Nanobody designs against an ABC transporter substrate-binding protein

Target, from a Gammaproteobacteria bacterium: MATALESKALFLNDRESYFTAIEADLESFVDFTAVANVVMARYAADATPAQTQRFATILKTTLTRFYGASLVSYNGEELVFLPNPNPSDDPRADTVVSMELRGDINLQLRYQMFITDEDTWKLKNLSLAGINLGRQYYSQFSALMTEHDNDIDAVLDNWR

Starting nanobody, numbered sequentially along its chain: QVQLVESGGGLVQPGGSLRLSCAASGSDSPFFIMGWYRQAPGEQRESVASMSQFGNTNYADSVKGRFTISRDNAKNTVALQMNSLKPEDTAVYYCHAILFFLIFVKHYWGQGTQVTVSS

Structure prediction before any mutation:
Amino acid sequence: MATALESKALFLNDRESYFTAIEADLESFVDFTAVANVVMARYAADATPAQTQRFATILKTTLTRFYGASLVSYNGEELVFLPNPNPSDDPRADTVVSMELRGDINLQLRYQMFITDEDTWKLKNLSLAGINLGRQYYSQFSALMTEHDNDIDAVLDNWR
Amino acid sequence: QVQLVESGGGLVQPGGSLRLSCAASGSDSPFFIMGWYRQAPGEQRESVASMSQFGNTNYADSVKGRFTISRDNAKNTVALQMNSLKPEDTAVYYCHAILFFLIFVKHYWGQGTQVTVSS
């Protein structure tokens, strides 16, 4: 995401091209299918591959469009890696990368990384200040499942 | 440009109540966390209360049970209901907001509003 300042002119002149570029950058380090499975949690087994892929696209588009405009004025903040107190012996095991935003106040970020079948490390979940986003979105998914009588397509139609 | 504007501070007797409000403008995105910090003269700024966009709350131990934070995400506002106020609650209270997207995190601060609890 180091291209936000370089993309300011694109945002001002061609917003669709700007958002497409942001989505491409996100795809390089976020696995939105893995994110979708994390968010659906126990309901993931009830989803068809097509439903999972549809949800992954919804999550990507929603996050990009909703938050992408905020990146135009981003000036960067100091992020510092924190040591892993319990490193795995398996170099391919899922890994939590901990970082701290340093400044007037300090905030902890935790990134849940995994290695794909293509031998690339990608993000599937994260936490900021102790708030796990996957868990929060699971609560939203679960509430919609209850509201729509466990109809996954209806949940996806109403995802916000 | 994001701006945070506080209101509701003032002078109150011990045991009294005040309600602080903060309105945020300049962002179409919901703030990940909104909350309140305070700073007394000669002291470090300390967290008082915060609420995430999902409703998760945190309170300083010194205010638990006396202060209640609330948010209206649609209006980008946060409020702090302060009951049973004590002299040690005297401080400048600052509205705080965090905008967050993956590795992009930005803090915003209001200018502060004075709360004085005095006999």

All structures here are predicted, and every binding outcome is computed from them rather than measured.

Design 1. With F54→H/N56→L/F101→V, the binder's predicted hold on the target loosens sharply compared with the starting nanobody, which remains the template (the best design so far). In the template, CDR2 residue F54 rests on target I131, Q136 and Y137, while N56 only grazes that patch. CDR3 residue F101 sits among target L26, L63, Y67 and L71. The variant cannot be placed reliably, so the loss cannot be traced to any one change.

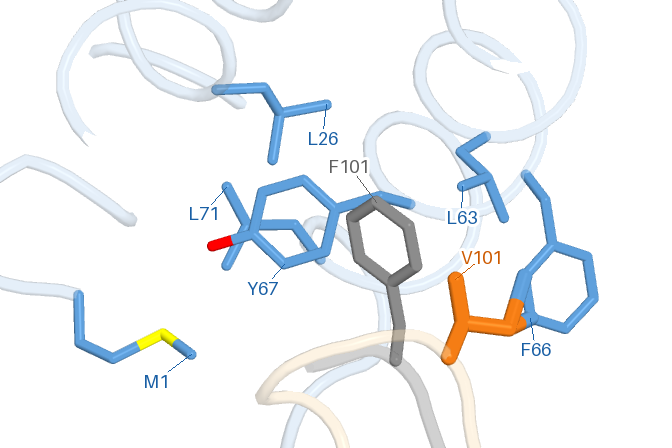
F101→V near target L26, L63, Y67 and L71, with the old side chain gray, the new one orange and target residues blue. The close-ups each come from a single predicted structure, whose polar contacts are dashed; the discussion ignores those that don't recur across predictions.

Design 2. The L102→Y/H107→W variant has lower predicted affinity than the template. Both positions are in CDR3. Y102 reaches beyond target L26 to V30, L63, L123 and L126, but loses the backbone hydrogen bond that L102 makes to target Y111. W107 keeps the histidine's contacts with target L101, I105 and L107 and adds E77, G103 and D104. The larger rings touch more of the target but may unsettle the loop, since binder F101 loses target L26.

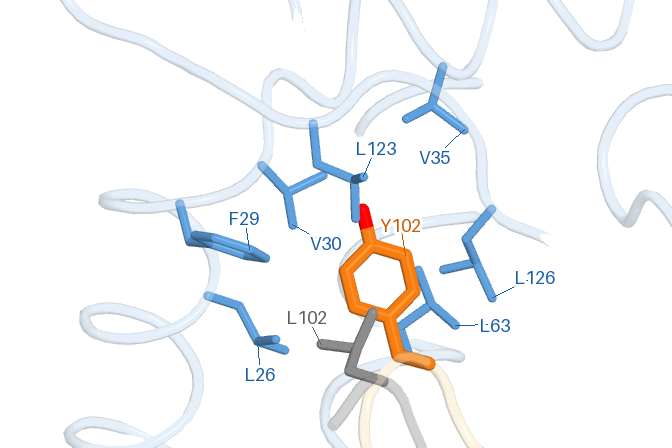
L102→Y with target L26, V30, L63, L123 and L126.

Design 3. Modelled binding for S29→R/N56→D seems weaker than for the template. In CDR1, S29 lies against target Y67 and hydrogen-bonds to S70 and the F66 backbone. Arginine merely leans on F66. D56 gains a hydrogen bond to target Q136, but binder F54 next to it loses target I131. The new bond may be too little to repay these losses.

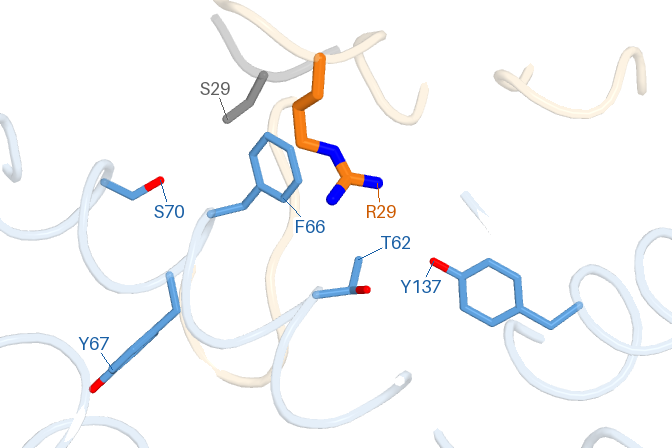
S29→R with target F66, Y67 and S70.

Design 4. Carrying I98→V/L102→W/H107→F, the nanobody is predicted to be a weaker binder than the template. V98 in CDR3 keeps isoleucine's contact with target L107. W102 retains the backbone bond to target Y111 and spreads across a hydrophobic pocket that includes L26, V30, V35, L63, L123 and L126. F107 exchanges target L101 for E77. As in design 2, large aromatics at 102 and 107 accompany a setback, which the contacts alone do not explain.

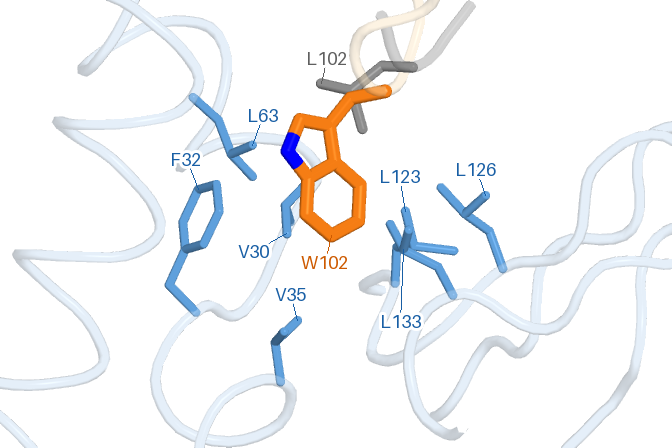
L102→W with target V30, F32, V35, L63, L123 and L126.

Design 5. Under F54→S/N56→L/I98→H, the interface is expected to become much weaker, and no dependable binding arrangement emerges. Serine removes the ring that covers target I131 and Y137, and histidine puts a polar group where I98 meets target L107. Leucine removes an amide near target Q136. N56→L is shared with design 1, but both designs also replace F54, so its own effect is unknown.

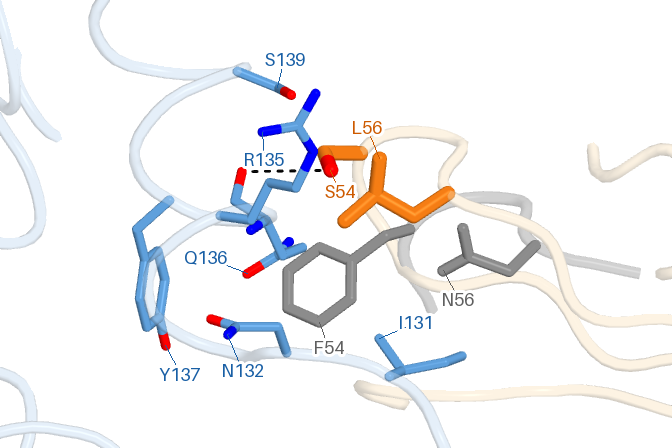
N56→L and F54→S with target I131, Q136 and Y137.

Design 6. Bearing F32→Y/F101→W, the binder is predicted to bind less strongly than the template. Y32 in CDR1 keeps the contacts with target L128, I131 and L133 and adds hydrogen bonds to the backbone of the first two. W101 keeps the phenylalanine's partners, reaches target I22 and bonds to the L63 backbone. These gains do not account for the decline. Burying polar groups and extra bulk in hydrophobic sites may cost more than the bonds return.

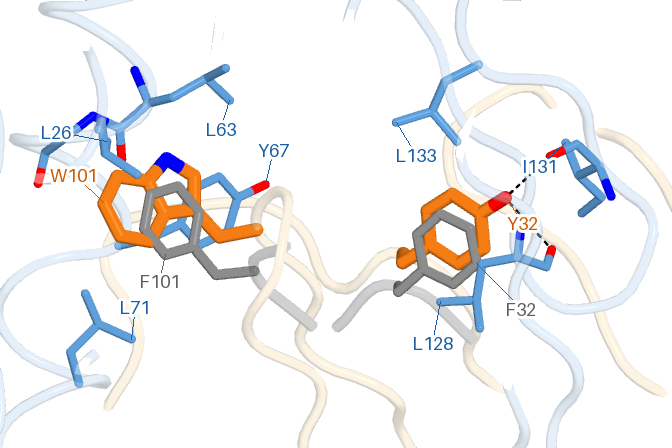
F101→W and F32→Y with target L26, L63, Y67, L71, L128, I131 and L133.

Design 7. With F54→Q/F104→M/H107→M, the predicted hold on the target is essentially unchanged, and the template stays. Q54 keeps target Q136 and Y137 but loses I131, while binder S52 and N56 gain hydrogen bonds to Q136. In CDR3, M104 keeps target L71 and Y74 and trades M1 and A4 for Y67 and S70. M107 has the same partners as histidine. Gains and losses appear to cancel, which suggests that none of these rings is indispensable.

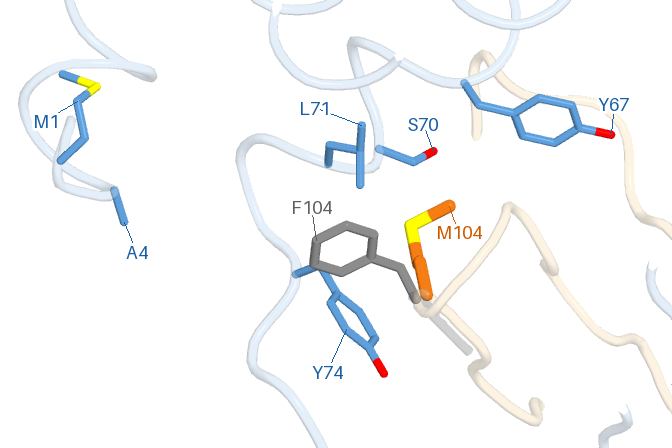
F104→M with target M1, A4, Y67, S70, L71 and Y74.

Design 8. For P30→T/L99→E/F101→S, computed affinity is lower than the template's. P30 in CDR1 lies against target F66 and Y67, and L99 in CDR3 against S70, whereas neither replacement keeps a lasting contact. S101 hydrogen-bonds to the backbone of target F66 and Y67 but gives up L26, L63 and L71. Stripping nonpolar surface from three residues facing this helical region is a plausible cause, though their shares cannot be separated.

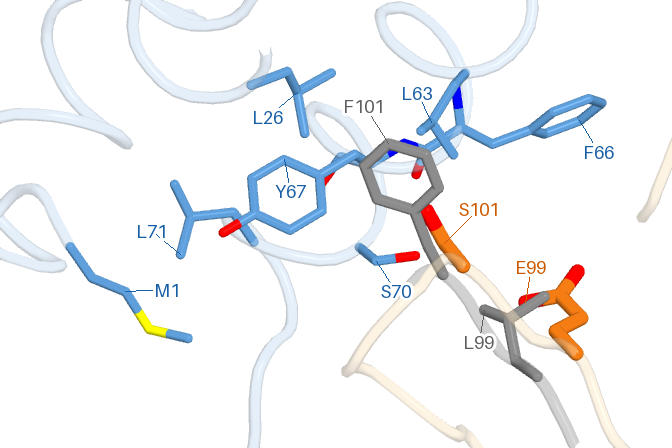
F101→S and L99→E with target L26, L63, F66, Y67, S70 and L71.

Design 9. Predicted binding strength for S29→N/F32→I/F104→M seems far below the template's, and the model cannot settle on a complex. M104 is tolerated in design 7, so suspicion falls on the CDR1 changes or on the combination. Isoleucine may fail to span target L128, I131 and L133 as binder F32 does, and asparagine may not reproduce the hydrogen bonds of S29.

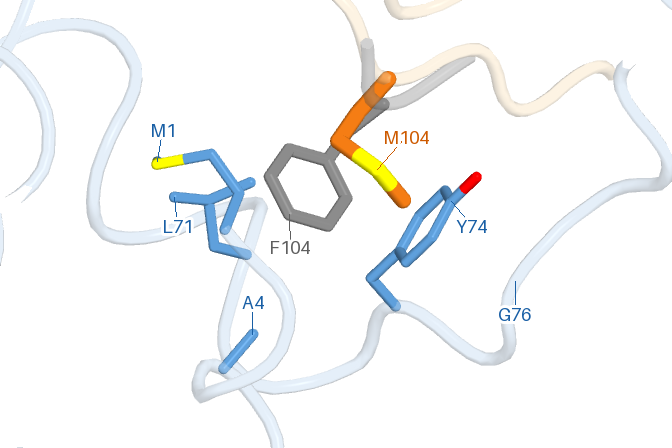
F104→M, with the variant laid onto the earlier design's pose, near target M1, A4, L71 and Y74.

Design 10. Carrying F101→Y/I103→L, the nanobody is probably a much weaker binder than the template, according to the prediction. Both changes look conservative, yet the binder's placement becomes uncertain. Tyrosine adds a hydroxyl to a ring surrounded largely by target leucines. Leucine moves the branch point of I103, a CDR3 residue that touches target M1 and Y111. Either could disturb the loop's fit.

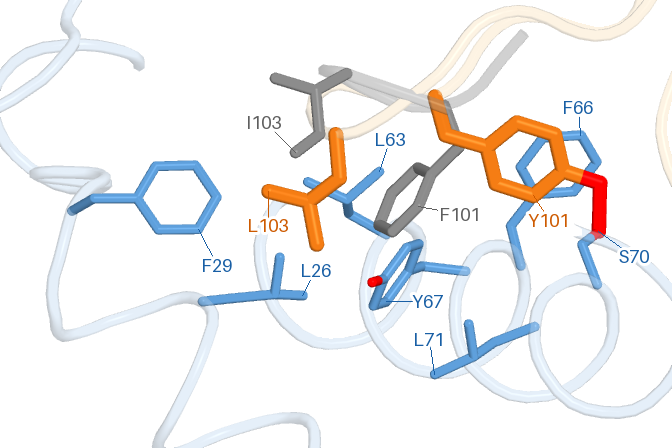
F101→Y and I103→L with target L26, L63, Y67 and L71.

Design 11. Under P30→F/F54→S/L102→D, the modelled interface becomes far weaker, with no trustworthy geometry to inspect. Aspartate brings a charge to the hydrophobic site where L102 meets target L26, which is likely to be costly. However, the design also removes the F54 ring and replaces the compact P30 beside target F66 and Y67, so the cause remains open.

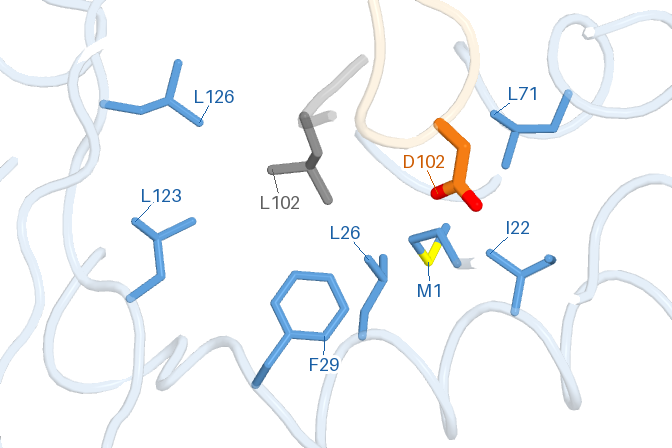
L102→D, with the variant laid onto the earlier design's pose, near target I22, L26, L123 and L126.

Design 12. Bearing F54→N/H107→Y, the binder is expected to bind less strongly than the template. N54 hydrogen-bonds to target Q136 and S139 but leaves I131 and Y137. Y107 keeps target L101 and bonds to the D104 backbone, but leaves I105 and L107. Binder I103 and F104 also lose contacts, including that of F104 with target L71. Here, exchanging nonpolar contact for hydrogen bonds appears to be a poor trade.

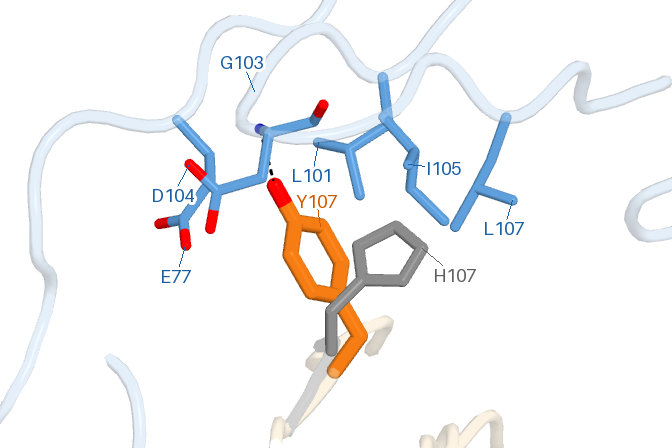
H107→Y, with the old binder laid onto the new pose, near target L101, D104, I105 and L107.

Design 13. With S29→V/V105→M/H107→M, the computed hold on the target loosens relative to the template. V29 touches only target F66 and loses serine's hydrogen bonds. In CDR3, M105 keeps target L101 and adds L128, and the backbones of M105 and M107 bond to target Y74 and E77, respectively. Binder F100, meanwhile, loses target L133. Since M107 and that same loss occur in design 7 without a net penalty, position 29, position 105 or the combination is the likelier cause.

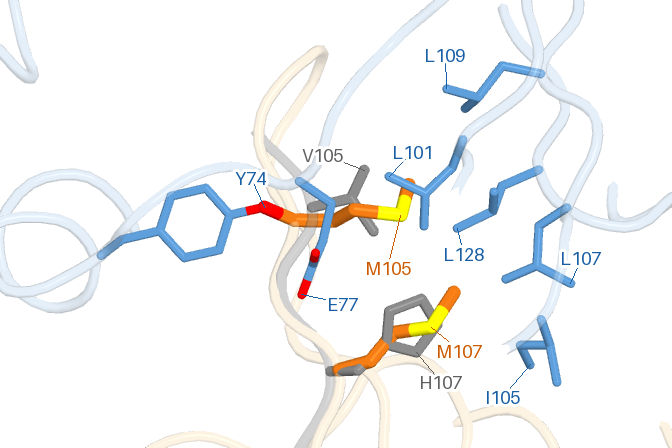
V105→M and H107→M with target Y74, E77, L101, I105, L107 and L128.

Design 14. The F101→V/H107→N variant has higher predicted affinity than the template and replaces it. V101 rests on target F66 and Y67, giving up L26, L63 and L71, and N107 only brushes the histidine's former partners. Nearby, binder L102 shifts from target L26 to Y67, binder F100 gains S127, and binder D28 gains A69. Smaller side chains may let CDR3 settle differently, though neither change is tested alone. V101 also appears in design 1, so that loss probably reflects the CDR2 changes or their combination with it.

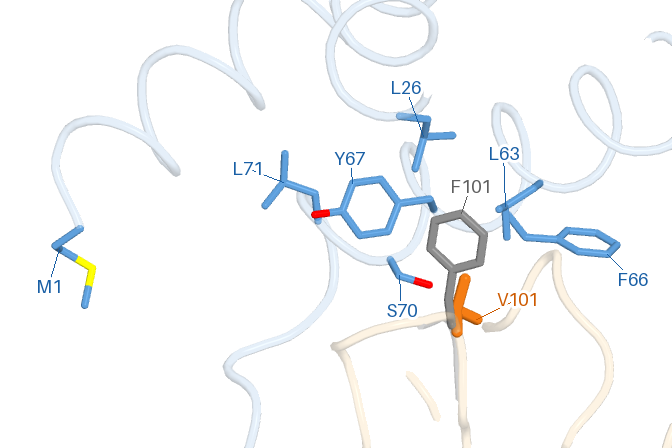
F101→V with target L26, L63, F66, Y67, S70 and L71.

Design 15. Modelled binding for S29→V/I103→T/F104→H seems stronger than for the new template, and all three changes are carried forward. In that template, I103 touches target Y67 and F104 touches only S70. T103 now hydrogen-bonds to Y67, while H104 bonds to Y67 and S70 and lies against Y67, L71 and Y74. The binder's V105 backbone also bonds to target Y74. Small polar groups plausibly suit this hydroxyl-rich stretch. S29 has already lost its hydrogen bonds in this template, so valine simply keeps the F66 contact and may cost less than in design 13.

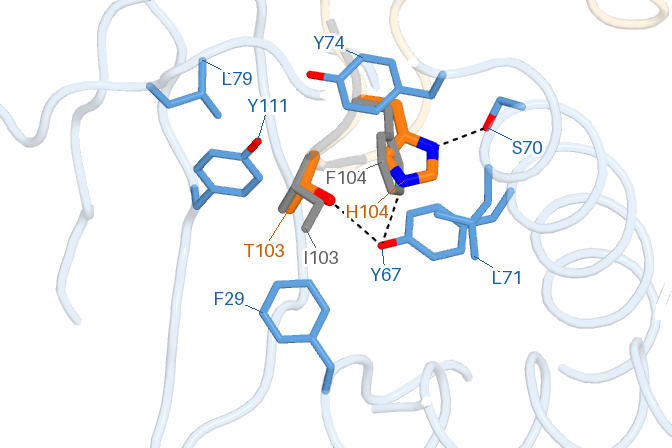
F104→H and I103→T with target Y67, S70, L71, Y74 and Y111.

Design 16. Carrying D28→E/F31→P/I98→V, the nanobody is predicted to be a stronger binder than design 15 and becomes the template. The changed residues do little directly. In CDR1, E28 skims the target much as D28 does, and position 31 makes no persistent contact before or after. V98 still meets target L107. Binder V29, however, moves from target F66 to A69, S70 and Y74. Proline beside P30 may stiffen CDR1 in a useful shape, but the contacts do not establish which change helps.

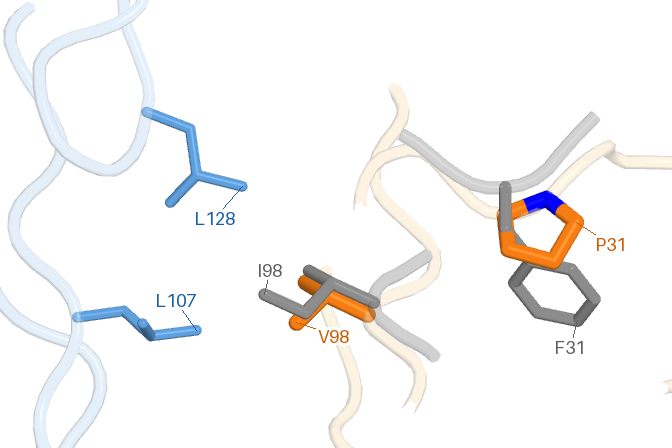
I98→V and F31→P with target L107 and L128.

Design 16 is the best overall, with a confidently modelled interface and far stronger predicted binding than the start. It carries D28→E/S29→V/F31→P/I98→V/F101→V/I103→T/F104→H/H107→N.

Final nanobody: QVQLVESGGGLVQPGGSLRLSCAASGSEVPPFIMGWYRQAPGEQRESVASMSQFGNTNYADSVKGRFTISRDNAKNTVALQMNSLKPEDTAVYYCHAVLFVLTHVKNYWGQGTQVTVSS

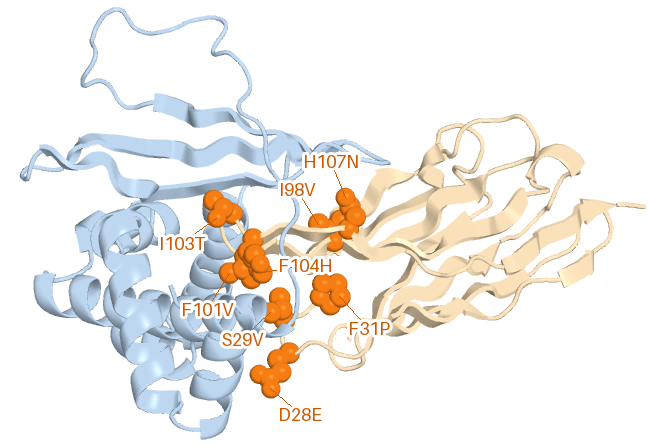
The final complex, with the target pale blue, the binder pale orange and side chains that differ from the start as orange spheres.

The predictions favor a binder that keeps a hydrophobic core against this target. Binder F100 covers target L109, L126, L128 and L133, while binder F32, I33 and F54 surround target I131. Binder L102 meets target L63 and Y67 and bonds through its backbone to Y111. Binder V98 meets target L107, and framework residues Y37 and W109 help enclose target I105.

Along the target surface from F66 to E77, the predictions favor compact side chains: valine at binder positions 29 and 101, with proline at 30. They also favor threonine at 103, beside target Y111, and asparagine at 107, beside target I105. Polar contacts center on binder H104, which bonds to target S70, Y74 and G76. Next to it, binder V105 pairs backbones with target E77, and binder K106 forms a salt bridge to the same residue.

The predictions argue against larger aromatics at binder positions 101, 102 and 107, a charge at 102, and replacing F32 or shrinking F54. Every design changes several residues at once, so these preferences are inferences from combinations. Extra contacts or hydrogen bonds alone are not a reliable sign of better predicted binding.